Nanobody mutations against an antibiotic biosynthesis monooxygenase

The target is an antibiotic biosynthesis monooxygenase from Actinomycetes, possibly a single domain of it.

Target sequence: MPHVLVHQRISEFRRWKEVFDRLGPARAAASCRSTAVFRNREDLHEVVVLFDFDDLARARQHMGSAELRQAWQDAGVTDPGTRSVLDAVEARR

Starting nanobody, numbered sequentially along the chain: QLQLVESGGGLVQAGGSMRLSCAASRNIDGYLVGWHRQAPGKQRELVAKIFFGNTKYADSVKGRFTISRDNTKNTVYLQMNSLKVEDTAVYYCAARGWFGDETYWGQGTQVTVSS

Predicted structure:
Amino acid sequence: MPHVLVHQRISEFRRWKEVFDRLGPARAAASCRSTAVFRNREDLHEVVVLFDFDDLARARQHMGSAELRQAWQDAGVTDPGTRSVLDAVEARR
Amino acid sequence: QLQLVESGGGLVQAGGSMRLSCAASRNIDGYLVGWHRQAPGKQRELVAKIFFGNTKYADSVKGRFTISRDNTKNTVYLQMNSLKVEDTAVYYCAARGWFGDETYWGQGTQVTVSS
Repeated sequence: MPHVLVHQRISEFRRWKEVFDRLGPARAAASCRSTAVFRNREDLHEVVVLFDFDDLARARQHMGSAELRQAWQDAGVTDPGTRSVLDAVEARR
Repeated sequence: QLQLVESGGGLVQAGGSMRLSCAASRNIDGYLVGWHRQAPGKQRELVAKIFFGNTKYADSVKGRFTISRDNTKNTVYLQMNSLKVEDTAVYYCAARGWFGDETYWGQGTQVTVSS
């Protein structure tokens, strides 16, 4: 199951989170199974998100939609940052 | 696939102005688009980048260069004012989407600033 790790810069967390939560159904339709959201303790304008997608092609198609492009502006994303496409190897608690 | 084509380069006298264009083959909303340059004998460096309405510039060009976009034309511009001889370089347009790990590059356009 591919994972996507994203570091993204934002203007204000509450604004970003409201939009992020609103897009949950759209992400699910694009094969996202779960998300984990983190904030950088040393840089409050950075968020880190770990996504689980089943189908990266559907995820990419979603990213091209007009709805998502508007949502990024509404969320106050100032820099899309970096991303890594990852294969899960191990998870221990 | 995304294709990028730069235009607008050429010869200009120091103190002059020039506008570069980067035309994309399709919609680039949601892409981080940047202008990079490579002078002879030097490594390629970021000049300016734009993501929606958010811009960033290299210190060497702040106040002189302006990056902008026209989404109706799928085009990103670099307005270069108060040009200096040290701005002489090949200028490349680059675009990277949010999801996926590819960076798309144009072929570059030469800018030559004569004293």

All structures and binding effects here are computational predictions that only experiments could confirm.

1. The first candidate is F51W+F52Q, in the binder's CDR2. F51 rests on target W72, V77, D79 and P80, and F52 on target W72 and Q73. The pair is predicted to be harmless, and the starting design remains the incumbent. W51 keeps target V77 and P80, while Q52 makes a backbone hydrogen bond to target Q73, perhaps offsetting lost packing.

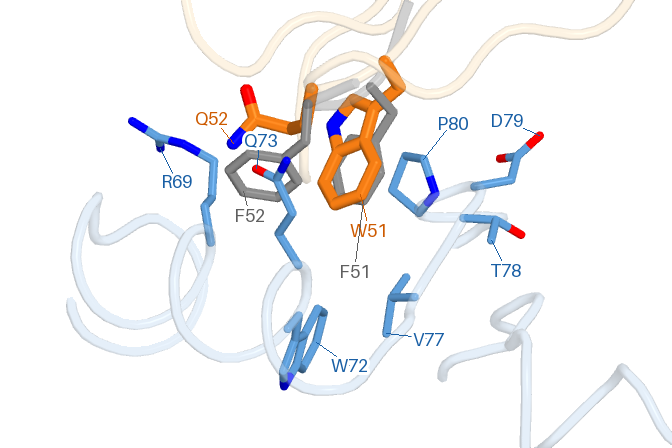
F51W+F52Q, with old side chains gray, new ones orange, and target residues including W72, Q73 and P80 blue. The close-ups each come from a single predicted structure, whose polar contacts are dashed; the discussion ignores those that don't recur across predictions.

2. N54Q+G100D changes a CDR2 residue lying against target T78 and a CDR3 glycine whose backbone bonds to target R83. Computed binding goes down. No reliable pose emerges, so contacts cannot explain the loss.

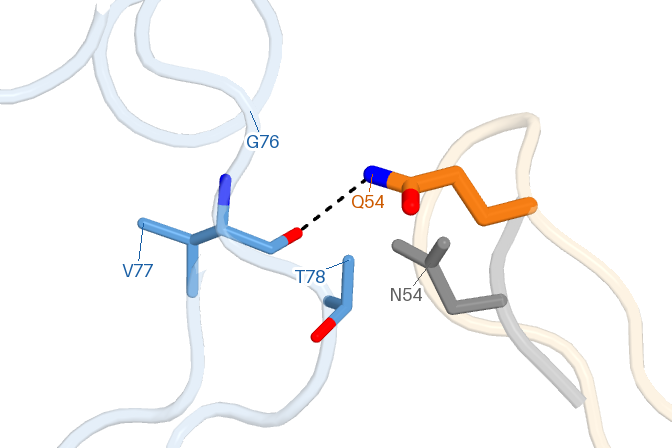
N54Q beside target G76, V77 and T78.

3. D29E+F51K+F99Y spans all three loops. D29 in CDR1 grazes target R69, F51 covers the patch around target P80, and F99 in CDR3 meets target L56, R60 and M63. The modelled interaction gets weaker. The new pose is uncertain, but lysine plausibly suits the largely nonpolar patch poorly.

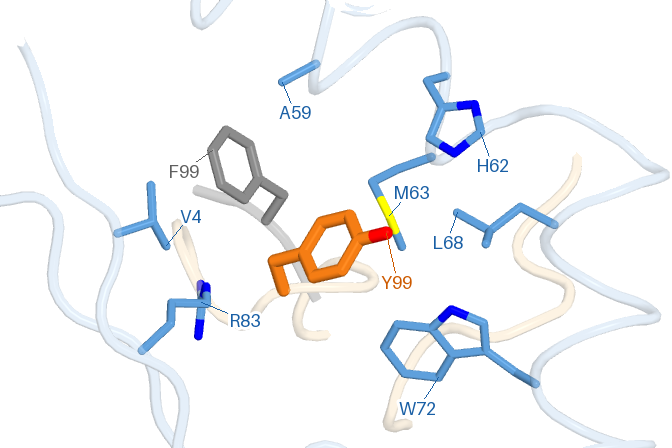
F99Y laid onto the earlier pose, near target H62, M63 and R83.

4. F51V+R96E replaces the same CDR2 ring and a CDR3 arginine that bonds to the target's G81 backbone, close to the like charge of target R83. The combination is predicted to be harmful. With no dependable pose, one can only infer that losing the ring and the hydrogen bond outweighs any relief of repulsion.

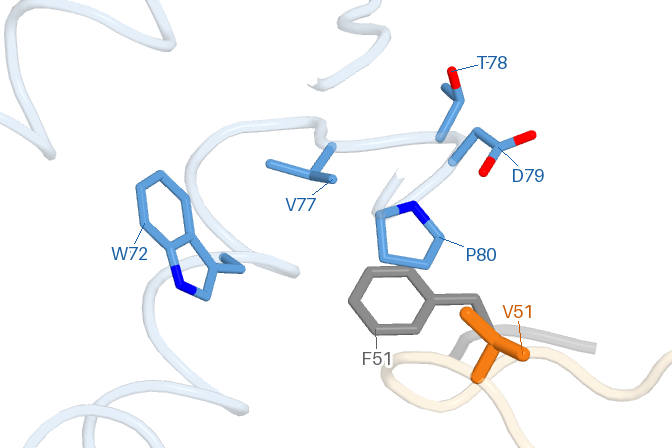
F51V among target W72, V77, D79 and P80.

5. In G53E+F99Y+D101N, G53 has no lasting contact, F99 lies on target L56, R60 and M63, and D101 skims target R60 and R83. Computed binding goes up, making this the incumbent. E53 brushes target Q73, Y99 meets target M63 and R83, and N101 bonds to the target's R83 backbone. Binder W98 also gains target R69. A better-seated CDR3 seems likely, though no single mutation can be credited.

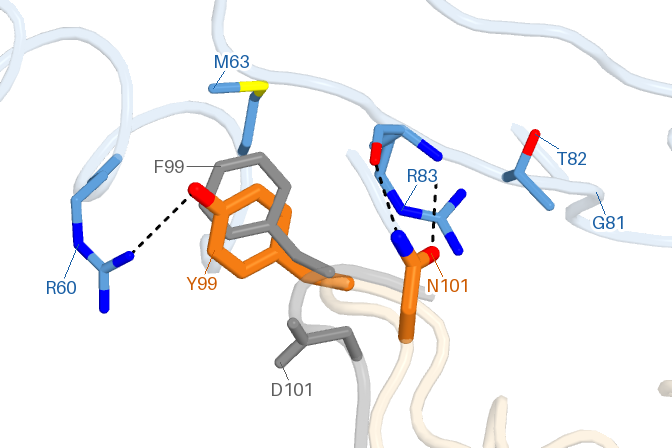
F99Y+D101N near target M63 and R83, with the old binder laid onto the new pose.

6. E53W+G100Y puts aromatic rings at two positions that only graze target Q73 and R83, respectively. This is predicted to destabilize the complex. The binder cannot be placed reliably, so crowding at the interface edge is only a guess.

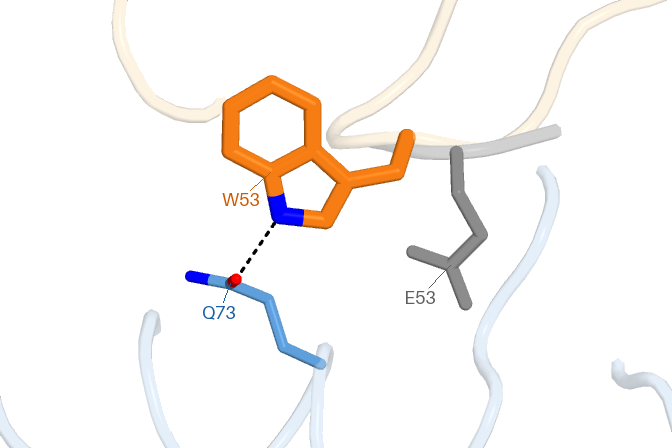
E53W next to target Q73.

7. G97D+W98L alters CDR3, where G97 has no stable contact and W98 lies across target M63, G64, S65, L68, R69 and W72. The modelled interaction weakens. L98 touches target R69, W72 and P80 and makes a backbone bond to target R83, but leaves the target's M63 to S65 stretch. Leucine probably covers too little surface, and the added charge may also cost something.

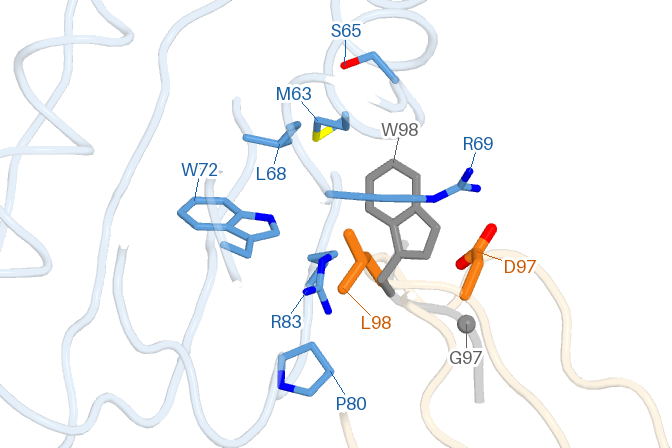
G97D+W98L with target M63, R69, W72 and P80.

8. Next is N54Y+G97P+G100S. N54 sits on target T78, G97 has no steady partner, and G100 lightly touches target R83. Computed binding rises sharply, and all three mutations enter the incumbent. Y54 covers target V77 as well as T78, and binder N101 settles against target T82 and R83. P97 and S100 add no contacts. The ring may bury more surface while proline stiffens CDR3, but their shares are unresolved.

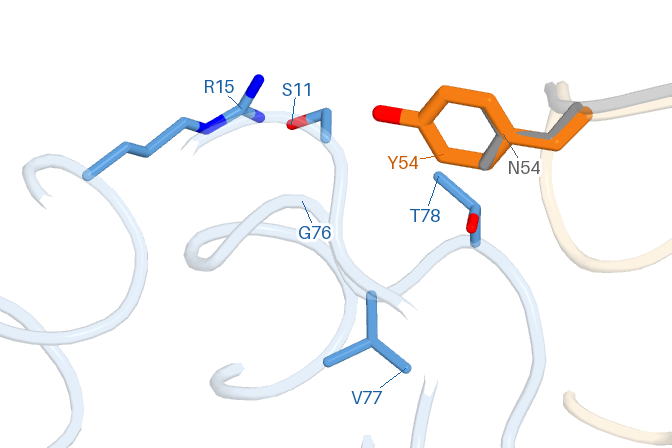
N54Y near target G76, V77 and T78.

9. E53G+Y54N+Y99F restores three starting residues. E53 brushes target Q73, Y54 covers target V77 and T78, and Y99 rests on target M63 and G64. The reversion is predicted to be harmful. G53 loses touch, N54 keeps only target T78, and F99 only target G64, although binder S100 gains a backbone bond to target R83. Reduced packing suggests that one or both tyrosines contribute.

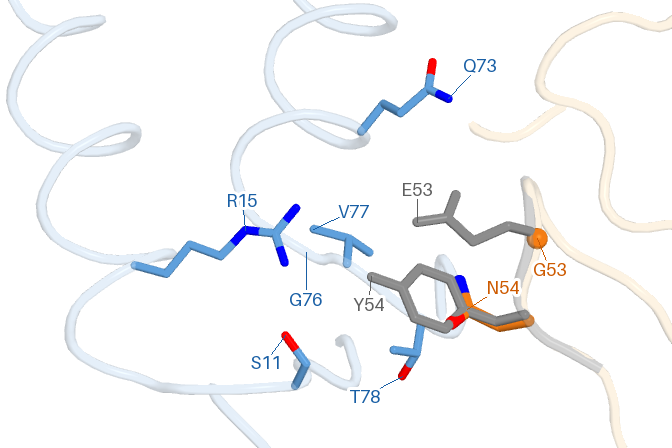
E53G+Y54N with target Q73, V77 and T78.

10. F52G+R96Y replaces a ring lying on target R69, W72 and Q73, and an arginine that pairs with target D79 and bonds to the target's G81 backbone. The modelled interaction gets much weaker. G52 just reaches target Q73, Y96 finds no lasting partner, and binder Y54 slips off target V77. Both lost packing and lost polar bonds probably matter.

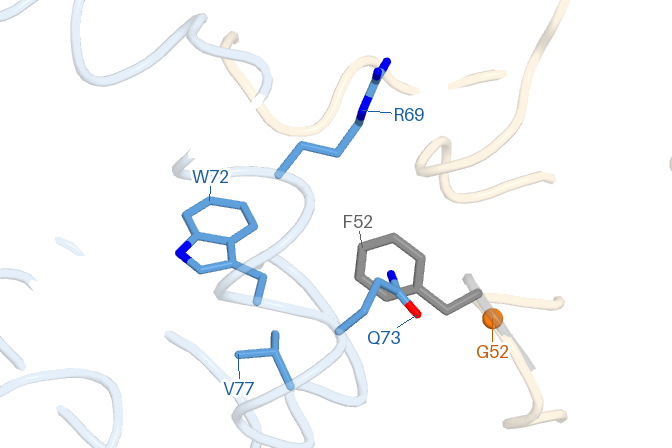
F52G facing target R69, W72 and Q73.

11. In D29E+W98G, D29 grazes target R69, while W98 lies on target G64, R69 and W72 and hydrogen-bonds to target M63 and R83. Computed binding falls steeply. E29 stays peripheral, G98 retains only the backbone bond to target R83, and binder F52 loses target W72. Removing the indole is the likelier cause, since it may also support the neighboring ring.

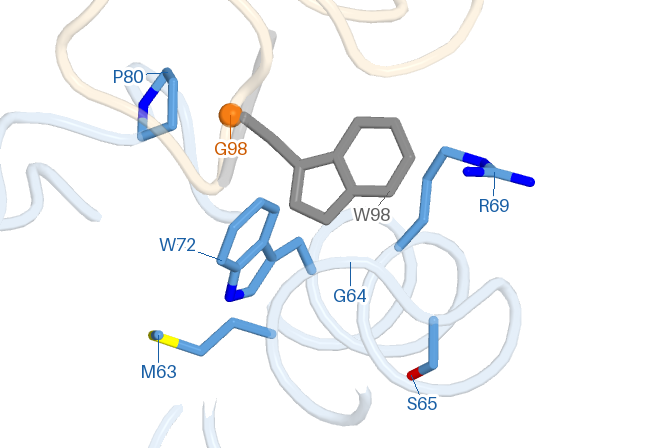
W98G among target M63, G64, R69 and W72.

12. S100Q+N101Q lengthens two polar CDR3 residues. S100 skims target R83, and N101 lies along target T82 and R83, bonding to the latter's backbone. Computed binding is about unchanged, and the incumbent stays. Q101 reproduces the asparagine's contacts, Q100 has no steady partner, and a backbone bond to target R83 passes from binder W98 to Y99. This edge apparently accommodates longer neutral side chains.

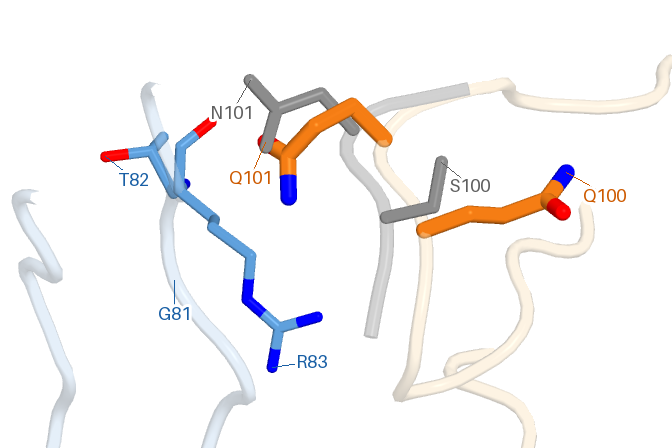
S100Q+N101Q alongside target G81, T82 and R83.

13. W98P+Y99F+S100G rewrites consecutive CDR3 residues. W98 spans target M63, G64, R69 and W72, Y99 meets target M63 and G64, and S100 brushes target R83. The set is predicted to destabilize the complex greatly. P98 keeps only target W72 and the backbone bond to target R83, and F99 only target M63. Added CDR2 contacts with target W72 and G76 seemingly cannot replace the indole.

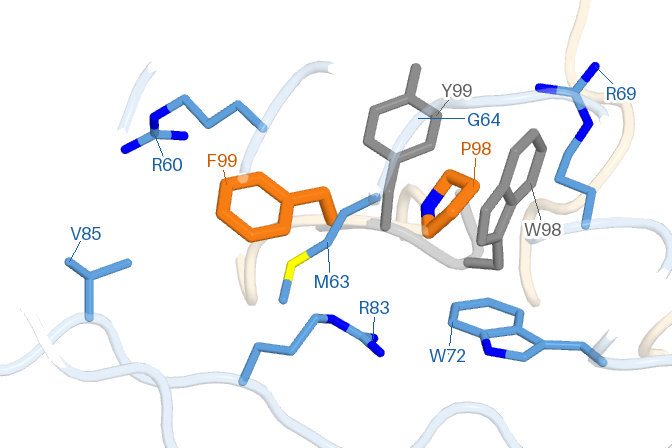
W98P+Y99F near target M63, G64, R69 and W72.

14. With D29L+F52W+Y99V, the outgoing D29 grazes target R69, F52 covers target R69, W72 and Q73, and Y99 touches target M63 and G64. Computed binding drops. The pose shifts: W52 reaches target M63 and L68, V99 engages target R60, and binder E53 pairs with target R69, while L29 stays marginal. Binder L32, K49 and F51 lose their respective contacts with target P80, D79 and V77, which likely outweighs the gains.

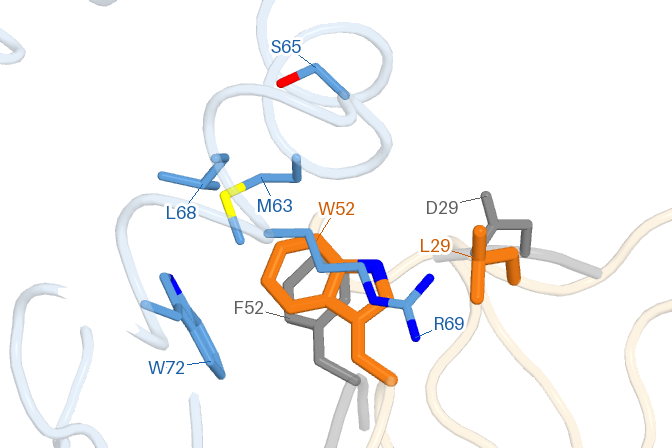
D29L+F52W near target L68, R69 and W72, with the old binder laid onto the new pose.

15. N101D+T103Y changes the asparagine lying along target T82 and R83 and a CDR3 threonine with no stable contact. The pair is predicted to be helpful and becomes the incumbent. D101 keeps the bond to the target's R83 backbone and adds a salt bridge to that arginine. Binder Y54 gains target G76, and binder R96 gains target P80. Charge pairing is the simplest explanation, though Y103, still without a partner, could act indirectly.

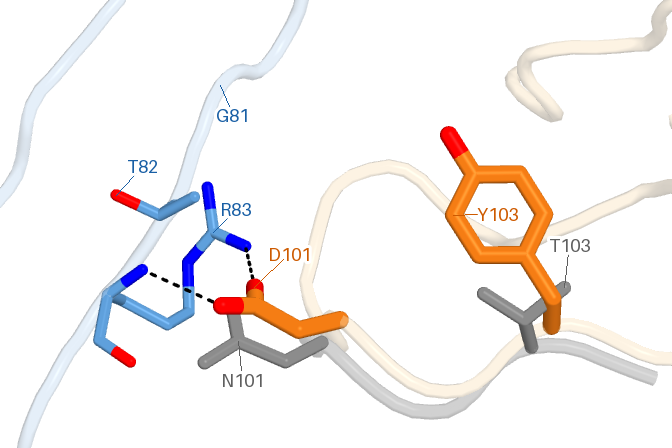
N101D+T103Y with target G81, T82 and R83.

16. In F52S+S100D+D101E, F52 rests on target R69, W72 and Q73, S100 skims target R83, and D101 forms the salt bridge with it. The modelled interaction becomes far weaker. S52 and D100 hardly reach the target, and E101 keeps the backbone bond but loses the bridge. Lost ring packing and a misplaced carboxylate may both contribute.

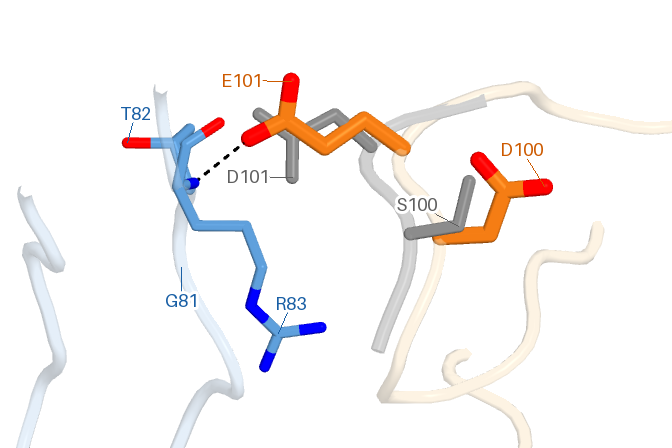
S100D+D101E beside target G81, T82 and R83.

17. F51Q+F52H+Y54D makes CDR2 more polar. F51 covers target V77 through P80, F52 target R69, W72 and Q73, and Y54 target G76 through T78. The candidate is predicted to be very harmful. No trustworthy pose results, but the loop probably loses too much hydrophobic surface.

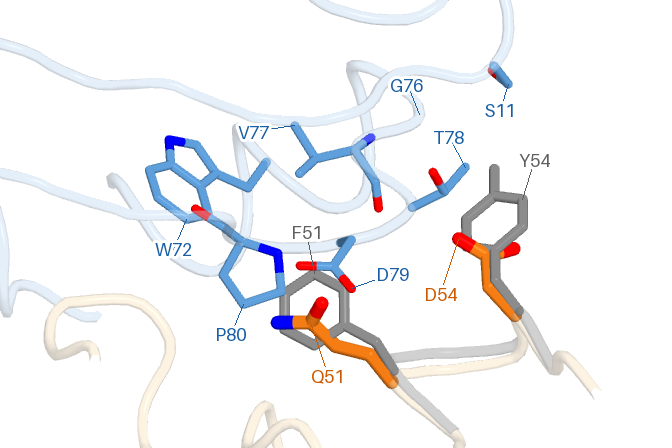
F51Q+Y54D laid onto the earlier pose, near target V77, T78 and P80.

Candidate 15 is the best overall, with far stronger predicted binding than the start. It carries G53E+N54Y+G97P+F99Y+G100S+T103Y, with position 101 back at its original aspartate.

Final sequence: QLQLVESGGGLVQAGGSMRLSCAASRNIDGYLVGWHRQAPGKQRELVAKIFFEYTKYADSVKGRFTISRDNTKNTVYLQMNSLKVEDTAVYYCAARPWYSDEYYWGQGTQVTVSS

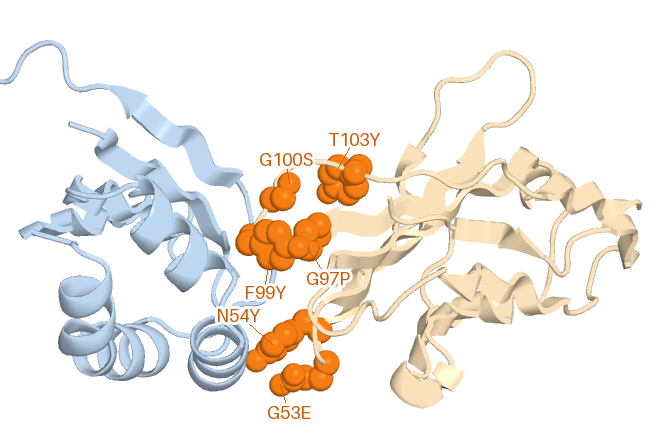
The final complex, with the target pale blue, the binder pale orange and side chains that differ from the start as orange spheres.

The predictions favor broad aromatic packing flanked by charge pairs. Binder W98 covers target G64, R69 and W72 and bonds to the target's M63 backbone, with binder Y99 alongside. In CDR2, F52 lies on the target's R69 to Q73 helical stretch, while F51 and Y54 cover the target's G76 to P80 loop, assisted by binder L32. Around these rings, binder D29, K49 and D101 pair with target R69, D79 and R83, respectively, and binder R96 bonds to the target's G81 backbone. Aspartate appears preferable at binder position 101, with neutral amides tolerated, and binder P97 may help shape CDR3.

The predictions argue against shrinking binder W98, replacing R96, putting an acid or a ring at position 100, or stripping CDR2 of its hydrophobic rings, although Q52 is tolerated alongside W51. Every candidate combines mutations, so these single-position preferences remain inferences.